Scientist: What surface does this nanobody cover on its target, a DUF3572 family protein from Alphaproteobacteria?

The target sequence, possibly a single domain, is MVSSFCAYSLIFFQGLISRMTQGSIKNSDEAETLALEVLQFVLADEVLQGRFMSITGITPIDFRQAVHEKEFLGGVLDFLLGNETDLLKFCEEYQIDPEQPSIARRLLPGYTNSD

The starting binder is QVQLQESGGGLVAAGGSLRLSCAASGNTSIIGSYGWYRQAPGKERELVASIIKGGLPEYADSVKGRFTISRDNAKNTVYLAMASLKPEDTAVYYCAASRSVLAFILSPAPSAADYWGQGTQVTVSS

Colleague: A helical, largely hydrophobic patch. From the binder's CDR2 loop, Ile52 rests on target Leu43, and Leu56 on target Met53, Pro60 and Phe63. From CDR3, Val101 and Leu102 cover target Leu39, Gln40, Leu43 and Ala44, while Ile105 and Leu106 meet target Val67. Numbering runs sequentially along each chain, not by an antibody scheme. All structures and binding effects here are computed, not measured.

Scientist: For the first round, is the binder weaker or stronger with L56K?

Colleague: Weaker, by prediction. Leucine lies against target Met53, Pro60 and Phe63, a nonpolar spot that probably suits a charged lysine poorly. The variant has no reliable pose to confirm that. The parent sequence, meaning the best so far, stays.

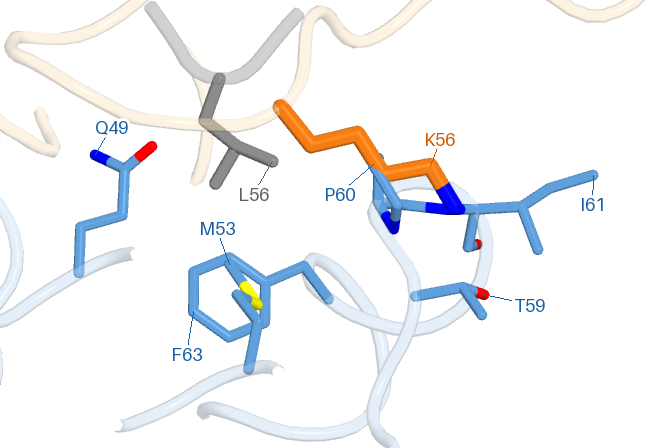
L56K overlaid on the parent's pose near target Met53, Pro60 and Phe63, with the old side chain gray, the new one orange and target residues blue. Each close-up shows one of several predicted models, with close polar atoms joined by dashes; some don't hold up in repeat predictions, and the text doesn't count them.

Scientist: Are K53A and I105N together likely to hurt the interaction?

Colleague: Yes, badly, in the prediction. Binder Lys53 only grazes target Ala44, whereas Ile105 packs against target Phe63 and Val67. Putting polar asparagine there is the likelier cause, but the mutations come together and the new contacts are uncertain.

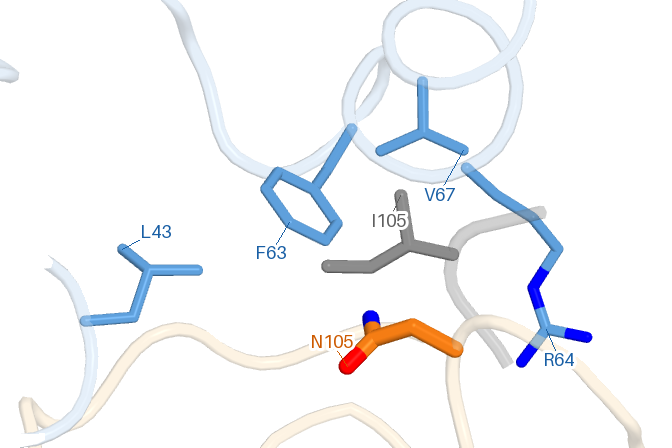
I105N beside target Phe63 and Val67.

Scientist: Is L102F with F104V harmful or helpful to the complex?

Colleague: Predicted to be very harmful. In the parent, Leu102 sits against target Leu39 and Gln40, and Phe104 hydrogen-bonds through its backbone to target Arg64. A ring at 102 may be too bulky, though with no dependable pose, neither mutation can be singled out.

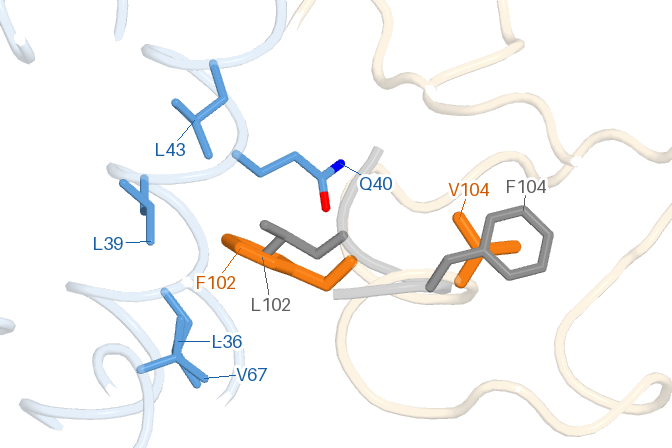
L102F and F104V with target Leu36, Leu39 and Gln40.

Scientist: How's binding affected by K53R plus S107T?

Colleague: It isn't, really, as modelled. Arginine keeps lysine's charge and likewise just brushes target Ala44, and binder residue 107 makes no lasting contact either way. Neither is kept.

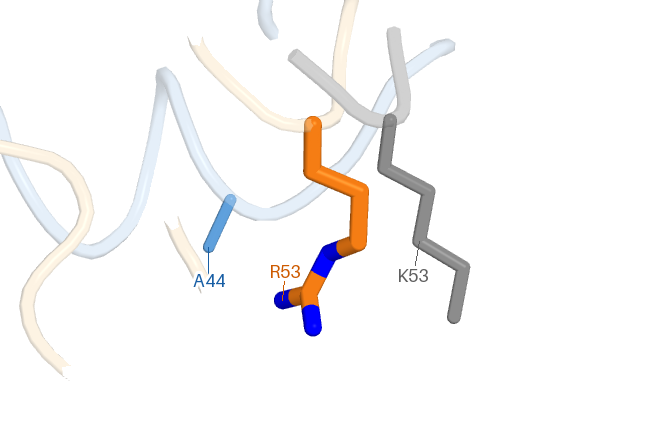
K53R near target Ala44.

Scientist: Weaker or stronger with P57M and E58I?

Colleague: Much stronger, by prediction, and both enter the parent sequence. Their own contacts stay marginal: 57 with target Pro60, and 58 with target Pro60, Phe63 and Arg64. The gains appear nearby in CDR2, where Gly54 forms a hydrogen bond, backbone to backbone, with target Leu43, and the backbones of Gly54 and Leu56 bond to target Gln49. Removing proline's constraint, glutamate's charge or both may let the loop settle.

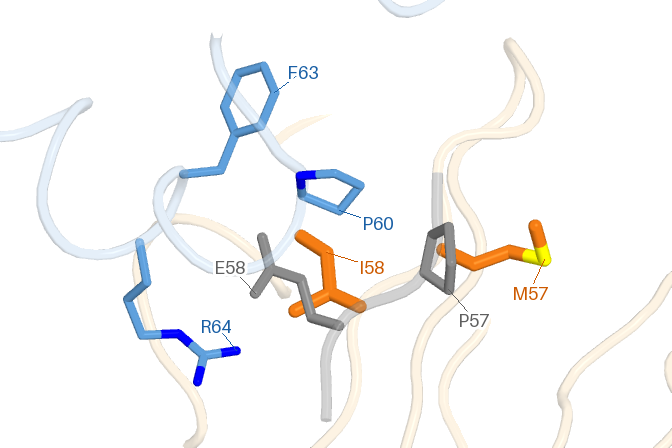
P57M and E58I beside target Pro60, Phe63 and Arg64.

Scientist: Would L102I with F104I hurt the interaction?

Colleague: No, predicted binding stays about the same, and neither is adopted. Isoleucine at 102 covers target Leu36, Leu39 and Gln40, as leucine now does. Binder residue 104 loses its backbone bond to target Arg64, while binder Leu106 gains one to target His68, perhaps compensating.

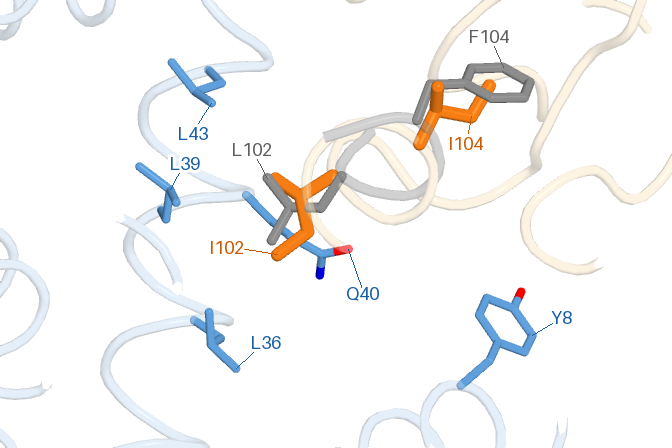
L102I and F104I with target Leu36, Leu39 and Gln40.

Scientist: Is L56E harmful or helpful?

Colleague: Very harmful, the prediction says. Leucine now packs against target Leu43, Pro60 and Phe63. Glutamate hydrogen-bonds to target Gln49 and touches Met53 and Pro60, but gives up Leu43 and Phe63. One polar bond probably cannot repay the cost of taking a charge out of water.

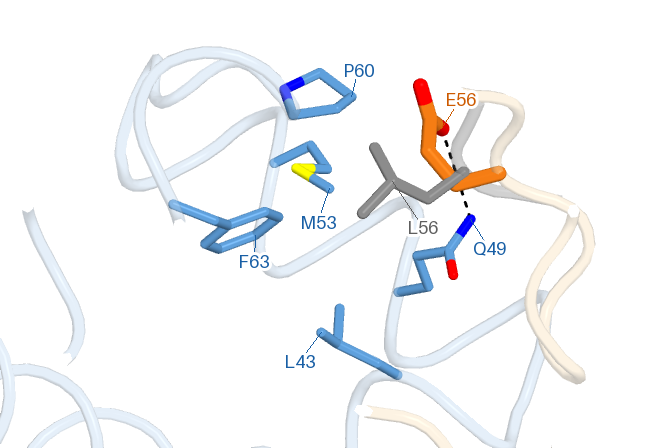
L56E among target Leu43, Gln49, Met53, Pro60 and Phe63.

Scientist: And how's binding affected by the uncharged L56Q?

Colleague: Predicted binding falls steeply. Glutamine keeps the backbone bond to target Gln49 and lies against Gln49, Met53 and Phe63, but loses target Leu43 and Pro60. Positive, negative and neutral polar replacements all fare worse, suggesting that this site needs a hydrophobic side chain.

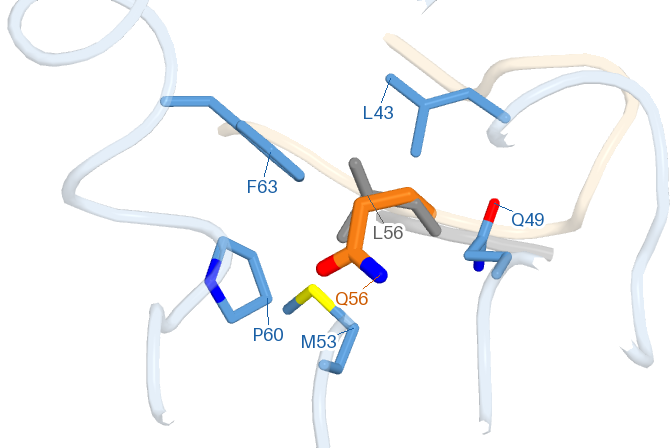
L56Q among target Leu43, Gln49, Met53, Pro60 and Phe63.

Scientist: Weaker or stronger: the binder with I52V?

Colleague: Stronger, as computed, so it joins the parent sequence. Both side chains rest on target Leu43. Valine is one carbon smaller and might fit more easily, but the contacts don't explain the gain.

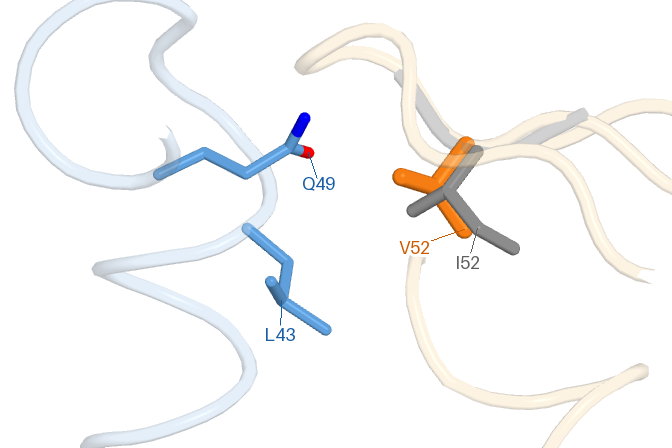
I52V near target Leu43 and Gln49.

Scientist: Is F104W likely to hurt?

Colleague: Yes, it's expected to weaken binding. Either residue bonds to target Arg64 through its backbone, so the larger ring adds no contact. Why it does worse is unclear.

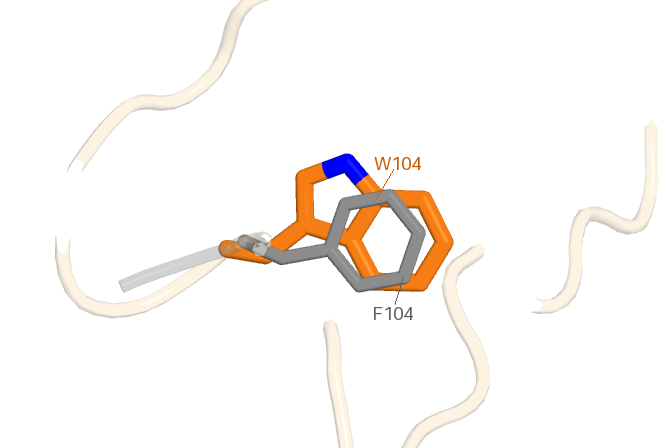
F104W, with no target residue close enough to draw.

Scientist: Is G55S with L102R harmful or helpful?

Colleague: Very harmful to predicted binding. Binder Gly55 lightly touches target Gln49, and Leu102 covers target Leu36, Leu39 and Gln40. The variant can't be placed with confidence. Arginine would bring charge against those leucines, and serine could restrict a turn that needs glycine's flexibility; either might be responsible.

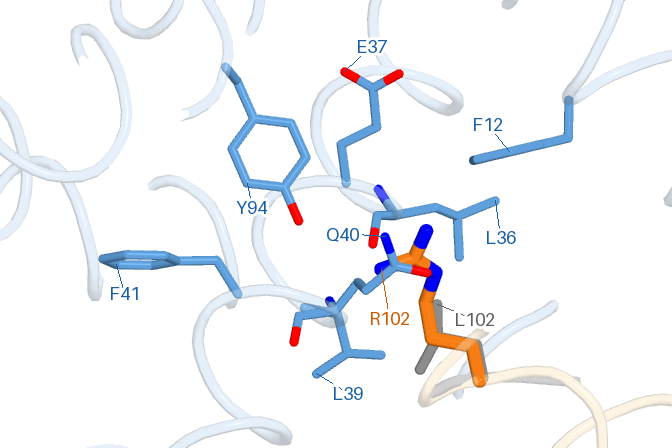
L102R overlaid on the parent's pose near target Leu36, Leu39 and Gln40.

Scientist: How's binding affected by A112F?

Colleague: Hardly at all, in the prediction. Neither residue at this CDR3 position holds a contact with the target, so the added hydrophobic surface apparently goes unused. Alanine stays.

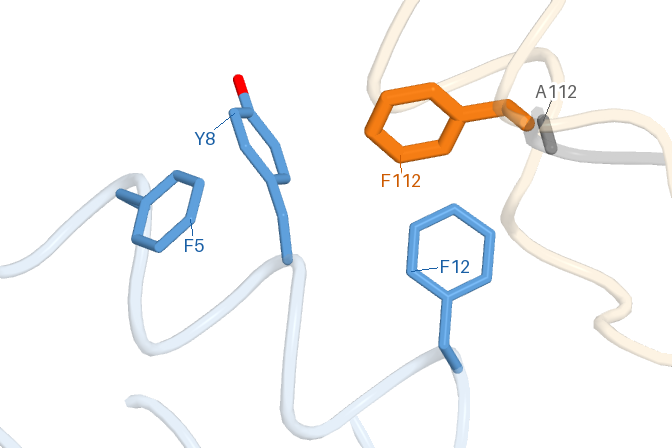
A112F with target Phe5, Tyr8 and Phe12.

Scientist: Weaker or stronger with V101S and A112Y?

Colleague: Weaker, as modelled. Binder Val101 packs against target Gln40, Leu43 and Ala44. Serine gains a hydrogen bond to the backbone of Gln40 but packs only against Leu43, while the tyrosine merely skims target Phe5 and Cys6. Since a ring at 112 is neutral in the previous round, lost packing at 101 seems the likelier cause, though it isn't isolated.

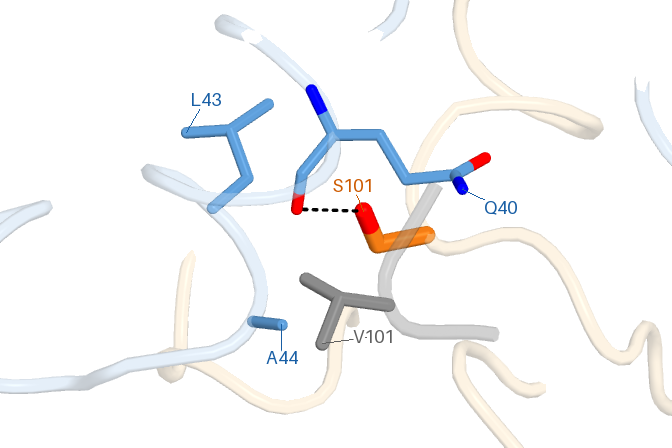
V101S beside target Gln40, Leu43 and Ala44.

Scientist: Would S100H with S111I hurt the interaction?

Colleague: No, it's predicted to stay much the same. Binder Ser100 hydrogen-bonds to target Gln40; histidine instead leans on target Phe12 and Phe13, possibly an even trade. Binder residue 111 has no stable contact in either form. The parent sequence is unchanged.

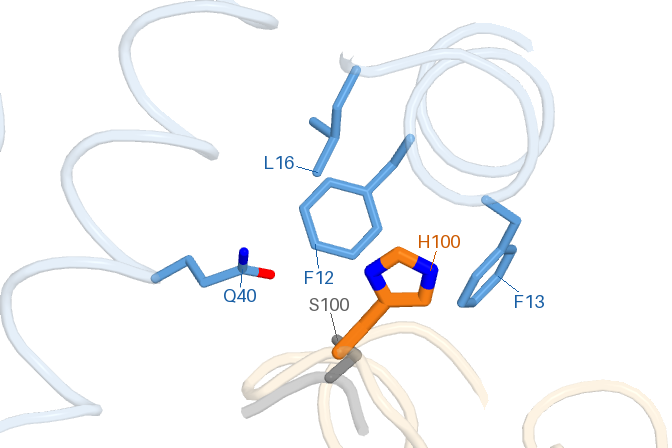
S100H with target Phe12, Phe13 and Gln40.

Scientist: Is S100N with P108Q harmful or helpful?

Colleague: Helpful, by prediction, and both carry forward. Asn100 loses serine's bond to target Gln40. But where Pro108 only grazes target Arg64, glutamine hydrogen-bonds to it and lies along it, and binder Ile58 now packs against target Pro60 and Arg64. An amide oxygen is a good acceptor for arginine, which may explain the gain, though the credit belongs to the pair.

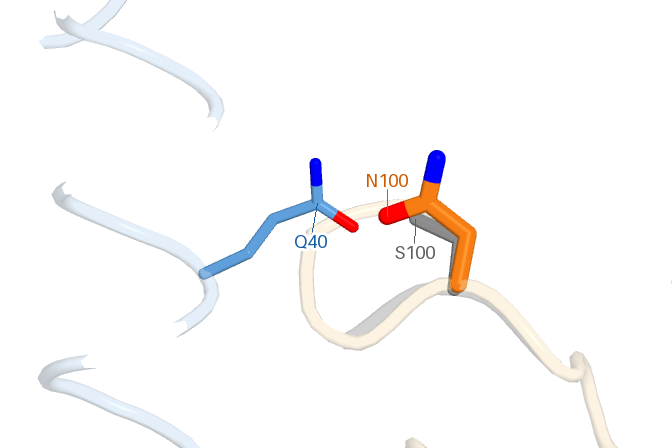
S100N near target Gln40, with the old binder overlaid on the new pose.

Scientist: How's binding affected by I105Y?

Colleague: Very negatively, in the prediction. Isoleucine touches target Phe63 and Val67, while tyrosine keeps only Phe63. Binder Val52 also loses target Leu43, and binder Ile58 loses target Pro60, so the larger ring may shift the whole binder. Together with the round containing I105N, that suggests both shape and hydrophobicity matter here. Isoleucine stays.

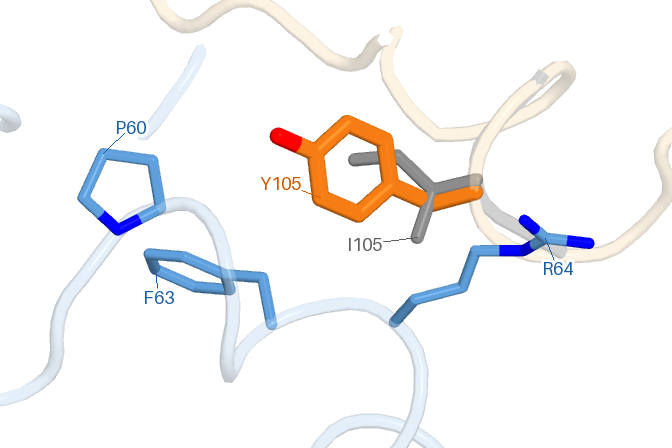
I105Y near target Pro60, Phe63 and Arg64, with the old binder overlaid on the new pose.

Scientist: Which design comes out best overall?

Colleague: The one carrying I52V, P57M, E58I, S100N and P108Q. It's predicted to bind far better than the start, with a confidently modelled interface.

Its sequence is QVQLQESGGGLVAAGGSLRLSCAASGNTSIIGSYGWYRQAPGKERELVASIVKGGLMIYADSVKGRFTISRDNAKNTVYLAMASLKPEDTAVYYCAASRNVLAFILSQAPSAADYWGQGTQVTVSS

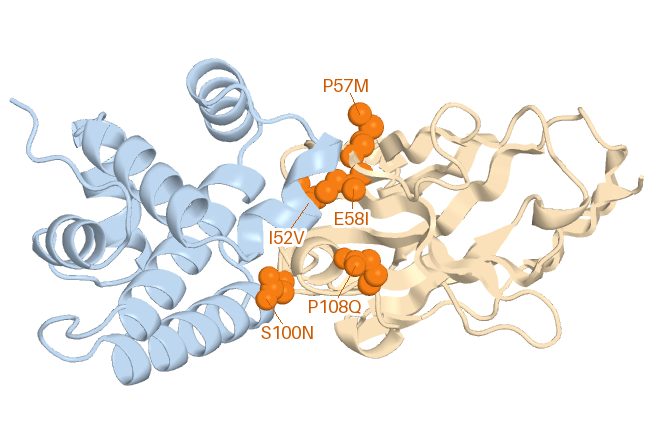
The whole final complex, with the target pale blue, the binder pale orange and side chains that differ from the start as orange spheres.

Scientist: So what does this target want from a binder?

Colleague: The predictions favor aliphatic side chains of modest size across the patch. In CDR2, that means Val52 on target Leu43, Leu56 among target Leu43, Met53, Pro60 and Phe63, and Ile58 on target Pro60 and Arg64. In CDR3, it means Val101 on target Gln40, Leu43 and Ala44, leucine or isoleucine at 102 against target Leu36 and Leu39, Ile105 across target Phe63 and Val67, and Leu106 on that same valine.

They also favor hydrogen bonds around this packing: from the backbone of binder Gly54, Gly55 and Leu56 to target Gln49, from binder Gly54 to the backbone of target Leu43, and from binder Gln108 to target Arg64.

They argue against polar or charged residues at binder position 56, tyrosine at 105 and tryptophan at 104. Paired mutations warn, less certainly, against polar residues at 101 or 105 and arginine or phenylalanine at 102. Extra hydrophobic bulk where the binder makes no lasting contact, as at 111 and 112, brings no predicted benefit.